The target is a CHRD domain-containing protein from Actinomycetota.

Target sequence: MPAPPSTAWLLVGALLLAGCGSASSSSSGTSTASTQTTTGPGASTALGFEGVSLEQGPALAPASTTQTGSIDGIRCGATEQVAYHIHAHLAVFVNGTLRALPAGVGIPGSTAELTSKGPVAAGGQCYYWLHTHAPDGVIHVESPTQRIYTLGEFFDEWHQPLSANRVAGTSGKVTAILNGKPWGGDPRSIPLSPHAVIQLSVGAPAVPFQSVNWAQTQL

Starting minibinder: MEILELNEAFSGYPSSFKIRLRIFASRNGIPHPASVNLGAVSRRKRRKFLRYARRLIREYEAQ

Backbone model:
């Protein structure tokens, strides 16, 4: 198996020697500190570990799944596969109110650990190639094979339905937006491309597109 | 002041590795939004974090 390159050891030691004065593009990492004043769905300025706003409100569906073998050609492996490693973002609004994408989708047996930056699911029984670590809408694609993975495959790993009239347990007309532009096709076919920003609105009102600031993240 | 940029330092490691480092930093009061600021904490906290990071590297290399 590939050992991490000796660079990882040198960087840990070298950080003590070379870290002074280096500028980074890191965010300030501070939410609006003194307040969790936004208690309603969809209204949050708090950033999680990934540098993306945490989603508030009830989860769209439970994250916990039982491993059911290969799903759409996607295996659940003991380790995350990093030959192809990208991130996309999904937000789902039901009648104008954000429903959270929970941590641990695609990680059967995971338990979210509560931290000062929200719940985090670092691992579980295994990792499907499409999975979430935090309730911030970020979908991790960590796979051995570069191909176009789709939102439908993510929902299949989640064991939740996705169609033009349903998102998980919620029914109604689905309005989809990909990267700020209307998606007129089957929502299941929406690509999980690098930094794709995917927004679904079930029912009315449809929520105007909300961008993600990828530049403040290390995703 | 030392800021550890996790994606730069550990490119090629899976998300769970970087997340575990961030969880450890959080548990020990080390700033950690997109990076870990080791210069903002005591030498004792910095050494504790680096010991954990070295242990985690070994665990992932053994996989």

All structures and binding effects here come from a prediction model, so they are plausible guesses rather than measurements.

## Step 1: positions 14 and 27

Changing P to S at position 14 and R to E at position 27 gives a poorer predicted binder, so the start remains the working design. In the loop before helix 2, S14 gains a hydrogen bond to target E80, but on that helix, position 27 loses its salt bridge to target E113, and the pose shifts. The charge reversal is a plausible culprit, though neither mutation is tested alone.

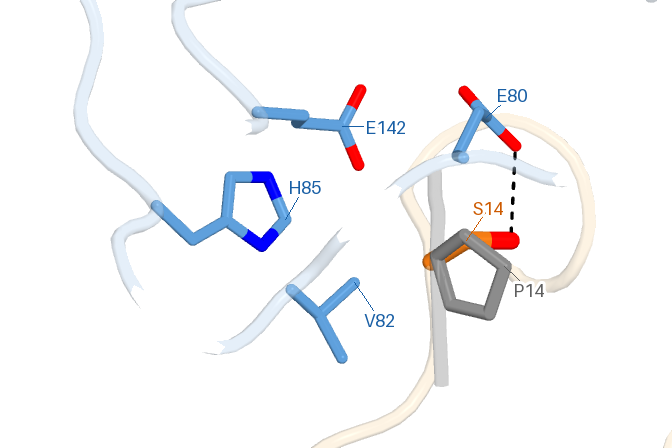
P to S at position 14, with the old side chain gray, the new one orange, and target E80, V82, H85 and E142 blue. The close-ups each come from a single predicted structure, whose polar contacts are dashed; the text goes by what most predictions agree on, which may be fewer bonds.

## Step 2: positions 16 and 61

With S to H at position 16 and E to K at position 61, predicted affinity falls sharply, and both are dropped. S16 in helix 2 hydrogen-bonds to target E80 and rests against target Y127, while E61 in helix 3 touches target P4. The variant cannot be placed reliably. Histidine may be too bulky for the serine's site, but either mutation could be responsible.

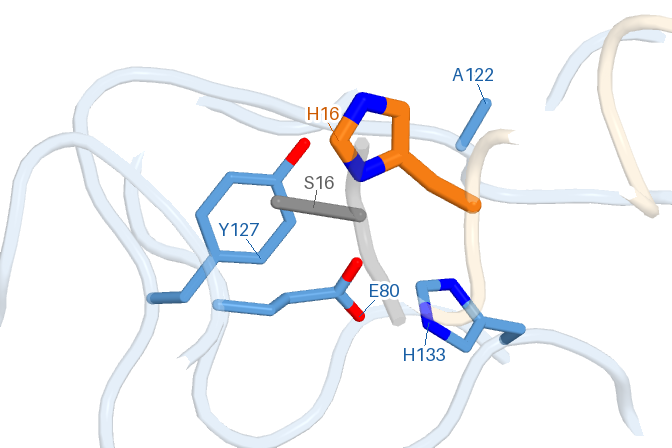
S to H at position 16, with target E80, A122, Y127 and H133.

## Step 3: position 3

Going from I to M at position 3 leaves predicted affinity about the same. Neither side chain makes lasting contact with the target from this strand position, which probably explains the indifference. I3 stays.

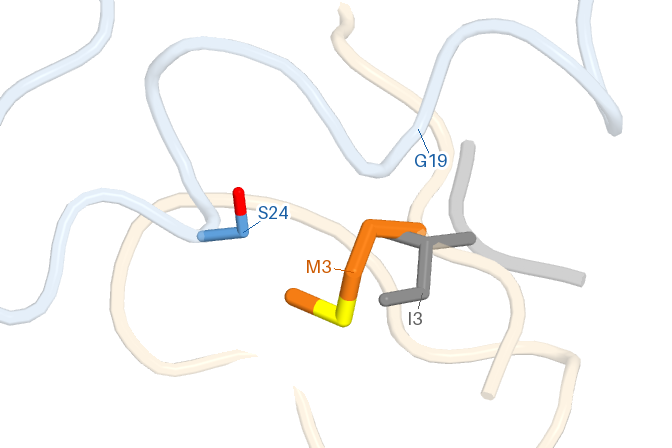
I to M at position 3, with target G19 and S24.

## Step 4: position 58

The mutation R to F at position 58 makes a far poorer predicted binder and is discarded. R58, in helix 3, only grazes target W9, yet the variant has no trustworthy pose. An aromatic ring might seem a natural partner for tryptophan, and the faint original contact does not explain so large a loss.

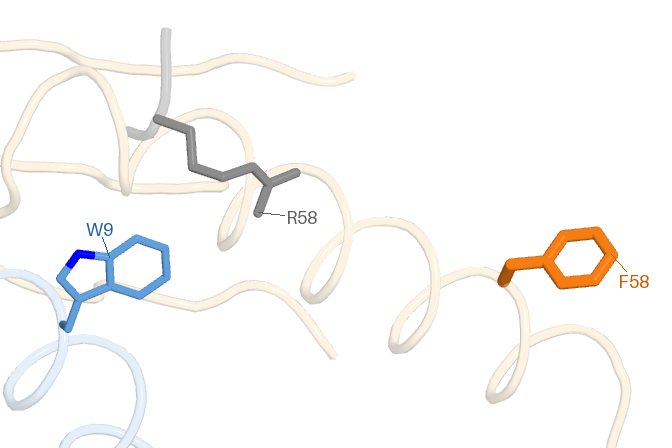
R to F at position 58, overlaid on the earlier pose, with target W9.

## Step 5: position 13

After Y to N at position 13, the design is less likely to bind, by the model, so Y13 stays. Both loop residues just brush target V82 and H85, but the binder docks differently. Those contacts do not account for the drop; perhaps the ring helps shape the loop leading into helix 2.

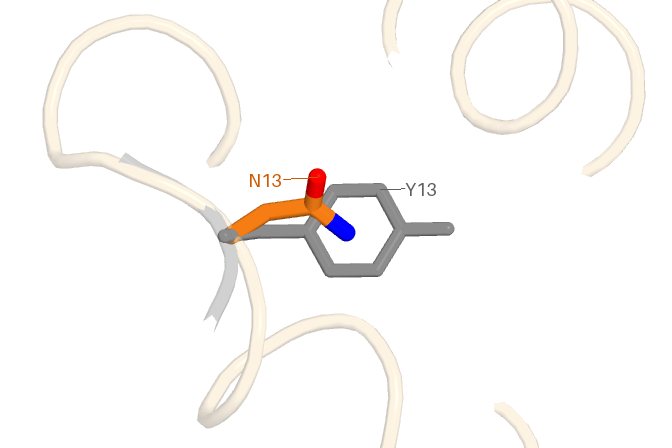
Y to N at position 13, with the old binder overlaid on the new pose and no target residue near enough to draw.

## Step 6: positions 15 and 18

Pairing S to Y at position 15 with K to I at position 18 sends predicted affinity steeply down, and neither is kept. Both lie in helix 2, where S15 hydrogen-bonds to target H85, H140 and E142, and K18 has no consistent partner. The model finds no convincing placement for the variant. Tyrosine may crowd this polar site, although losing the lysine could matter too.

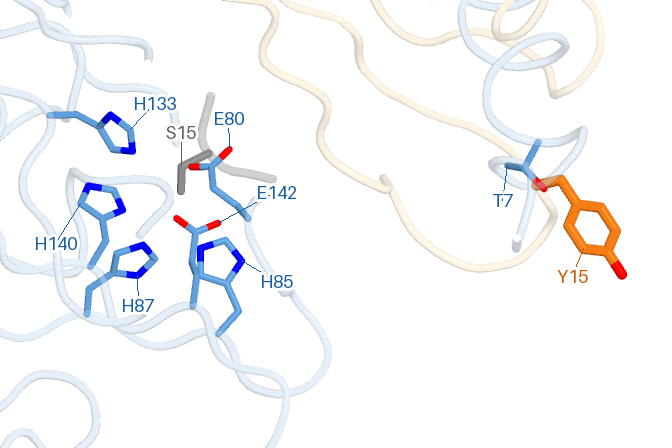
S to Y at position 15, overlaid on the earlier pose, with target residues including H85, H87, H140 and E142.

## Step 7: position 26

Changing S to D at position 26 yields a better predicted binder, which becomes the working design. Like serine, this helix 2 aspartate lies against target F49 and hydrogen-bonds to target S116. It also packs against S116 and bonds to its backbone. The longer reach of the carboxylate likely suits a loop that offers both hydroxyl and backbone donors.

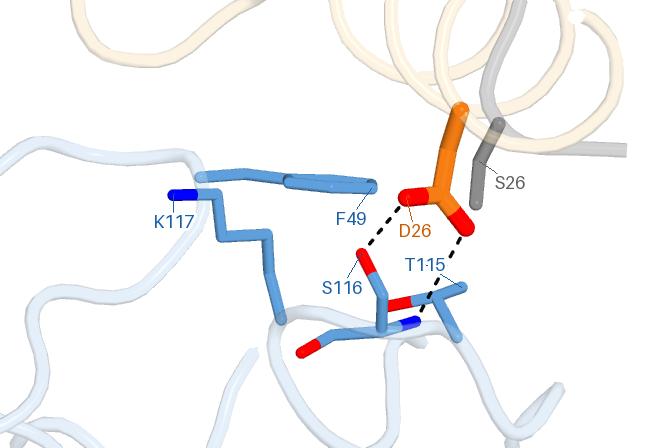
S to D at position 26, with target F49, T115, S116 and K117.

## Step 8: position 34

With A to K at position 34, predicted affinity hardly moves, and A34 is retained. This loop position keeps its backbone hydrogen bond to target Q218, while lysine adds packing there and a bond to the backbone of target A215. The cost of pinning down a flexible side chain may cancel those gains.

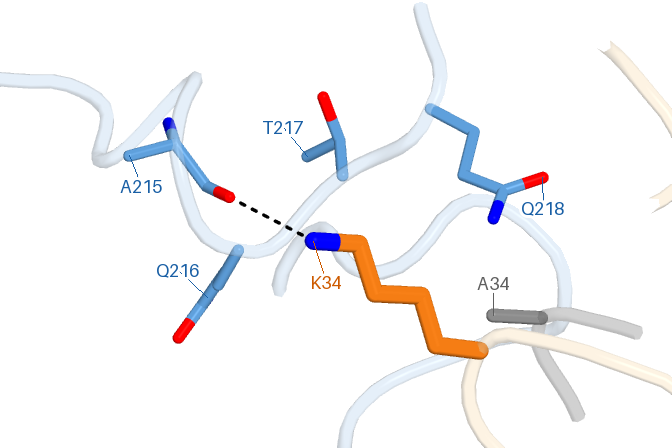
A to K at position 34, with target A215, Q216, T217 and Q218.

## Step 9: positions 15 and 22

When S to D at position 15 is combined with R to K at position 22, predicted affinity rises, and both enter the working design. D15 keeps the hydrogen bonds to target H85 and H140, adds one to target H87, and still bonds through its backbone to target E142. K22 holds on to target F49 but lacks the arginine's bond to target Q218 here. The pose shifts, and binder D26 loses its packing against F49.

A carboxylate plausibly suits the clustered histidines well enough to offset the nearby negative charge of E142, but its effect cannot be separated from the lysine's.

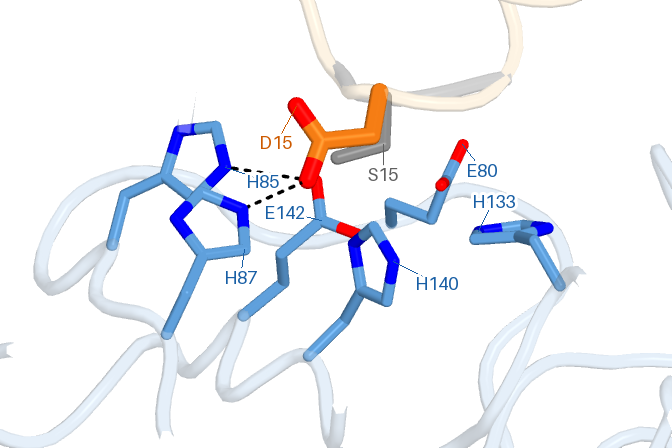
S to D at position 15, with target E80, H85, H87, H133, H140 and E142.

## Step 10: positions 15 and 20

Together, D to Y at position 15 and R to Y at position 20 make a poorer predicted binder, so D15 and R20 stay. Y15 lies against target H85, H133, H140 and L219 and bonds to target E50 and E80, but the hydrogen bonds to the histidines disappear as the pose shifts. Position 20, in helix 2, touches target A122 either way. This again suggests that tyrosine fits poorly at 15, though it is never tested alone.

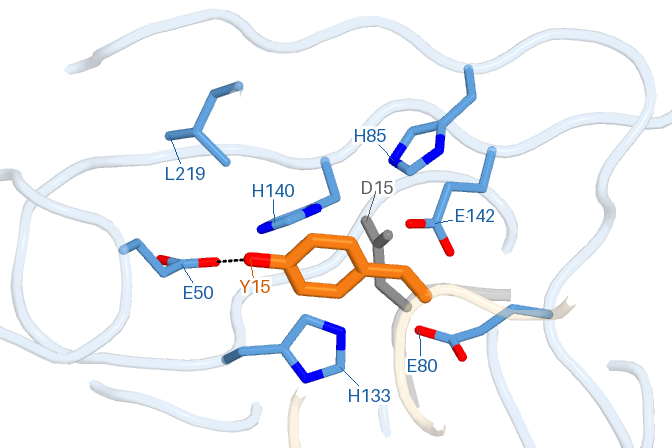
D to Y at position 15, with target residues including E50, H85, H133, H140 and L219.

## Step 11: positions 2 and 33

The loop mutations E to Q at position 2 and P to G at position 33 make the design more likely to bind, by the model, and both are carried forward. Q2 skims target L15, G19, G21 and S22, whereas E2 has no stable contact. Position 33 trades a light touch on target F49 for equally light ones on target K117 and Q218.

In the shifted pose, binder H32 gains a backbone hydrogen bond to K117, binder A34 settles against Q218, and binder Y13 meets target A8. Binder E5 and N7 lose bonds to Q218. Glycine's flexibility may let its neighbors seat better, but removing the charge at position 2 could also contribute.

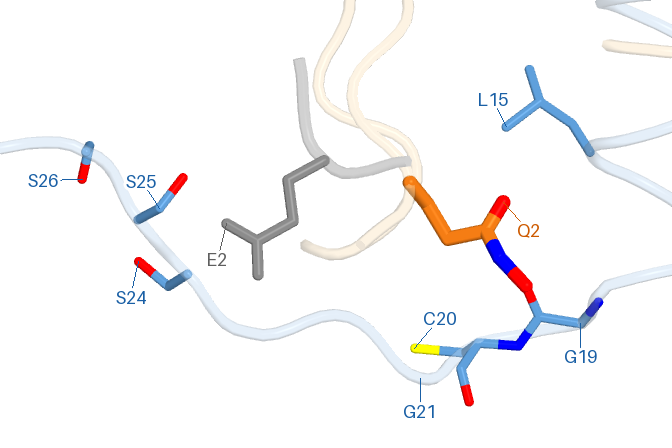
E to Q at position 2, with target residues including L15, G19, C20 and G21.

## Step 12: positions 23 and 54

Making I to L at position 23 and R to V at position 54 gives a comparable predicted binder, and neither is adopted. L23 in helix 2 preserves the contact with target F49. V54 in helix 3 gives up the arginine's packing on target W9 and V12 and only just reaches target L16. Elsewhere, binder P14 gains packing on target V82, while binder D26 loses its packing on target S116. These changes may be minor or may offset each other.

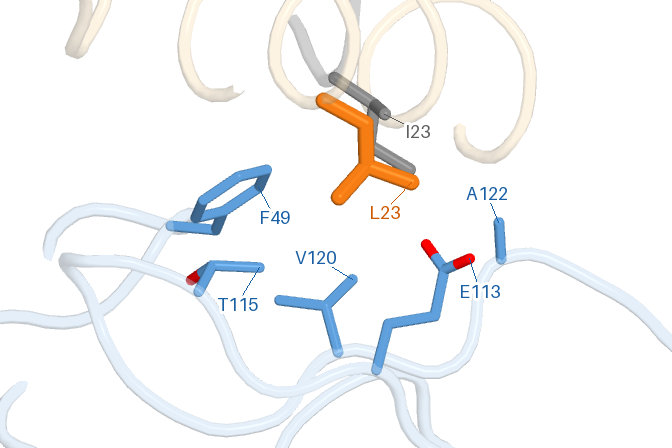
I to L at position 23, with target F49, E113, T115, V120 and A122.

## Step 13: position 11

On changing S to P at position 11, predicted affinity falls a long way, so the serine remains. S11 has no regular target partner, yet the variant lacks a reliable pose. Lost side-chain contacts cannot explain this; proline may distort the loop that positions helix 2.

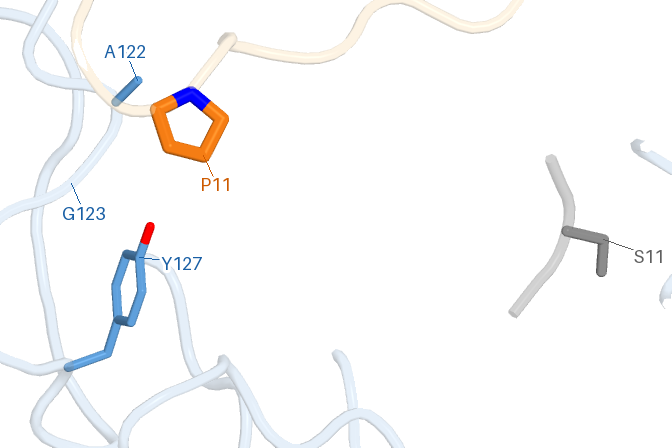
S to P at position 11, overlaid on the earlier pose, with target A122, G123 and Y127.

## Step 14: position 61

With E to L at position 61, the design is much less likely to bind, by the model, and E61 is kept. This helix 3 glutamate has only glancing contacts with target A3, P4, S6 and W9, too slight to explain why the variant cannot be docked with confidence. Given the lysine variant in step 2, the negative charge may matter, perhaps to the binder's own fold.

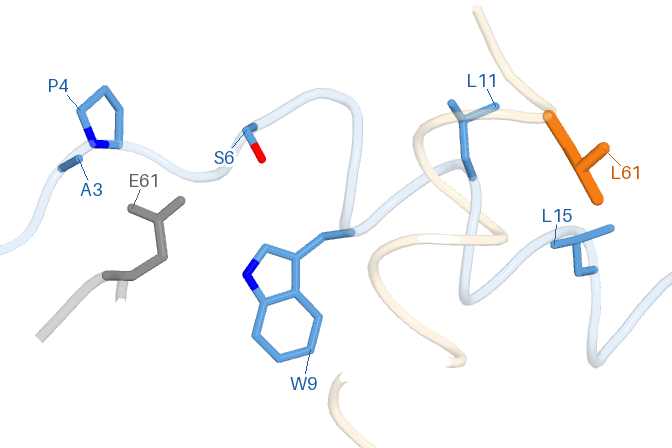
E to L at position 61, overlaid on the earlier pose, with target residues including A3, P4, S6 and W9.

## Step 15: positions 1 and 46

Combining M to N at position 1 with R to M at position 46 leaves predicted affinity essentially level, and the working design is unchanged. At the binder's tip, M1 grazes target G21 and S22, and N1 only S22. In helix 3, M46 brushes target G19, where R46 has no persistent contact. Both positions appear peripheral.

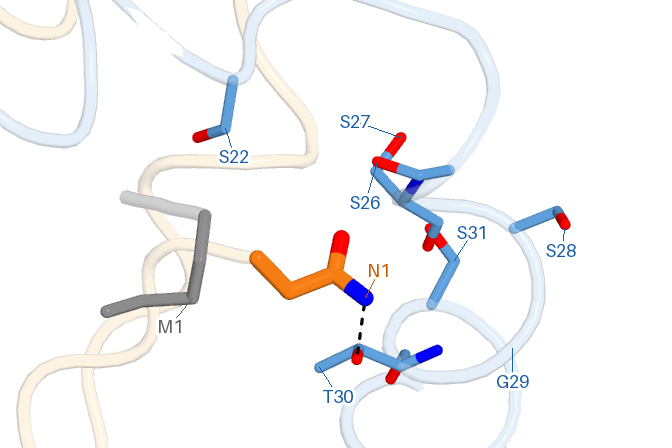
M to N at position 1, with target S22 and S26 through S31.

## What the predictions favor

The best design of the series is the one from step 11, a far better predicted binder than the start. It differs by carrying Q2, D15, K22, D26 and G33.

Final sequence: MQILELNEAFSGYPDSFKIRLKIFADRNGIPHGASVNLGAVSRRKRRKFLRYARRLIREYEAQ

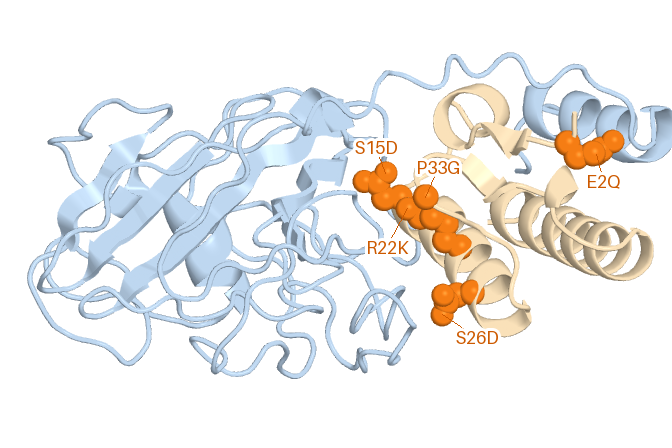
The final complex, with the target pale blue, the binder pale orange, and side chains that differ from the start as orange spheres.

Helix 2 carries much of the modelled interface. The predictions favor compact hydrogen-bonding side chains along it: D15 at target H85, H87 and H140, S16 at target E80 and Y127, and D26 at target S116. Of the retained mutations, only D26 is shown to help on its own. Around these, the model favors aliphatic I19 against target A122 and H133, K22 and I23 (or probably leucine at 23) against target F49, and a positive residue at 27 for target E113.

The following binder loop holds target K117 and Q218 through H32 and A34, possibly helped by glycine between them. Helix 3 covers the target's hydrophobic helix, from A8 to L16, with L50, I57 and the long side chains of R54 and R58, although R54 seems replaceable.

The predictions argue against bulky rings at binder positions 15 and 16 and an acid at 27, with the caution that these come from paired mutations. Single mutations argue against proline at 11, asparagine at 13, phenylalanine at 58 and leucine at 61, so a residue with little target contact is not necessarily free to change.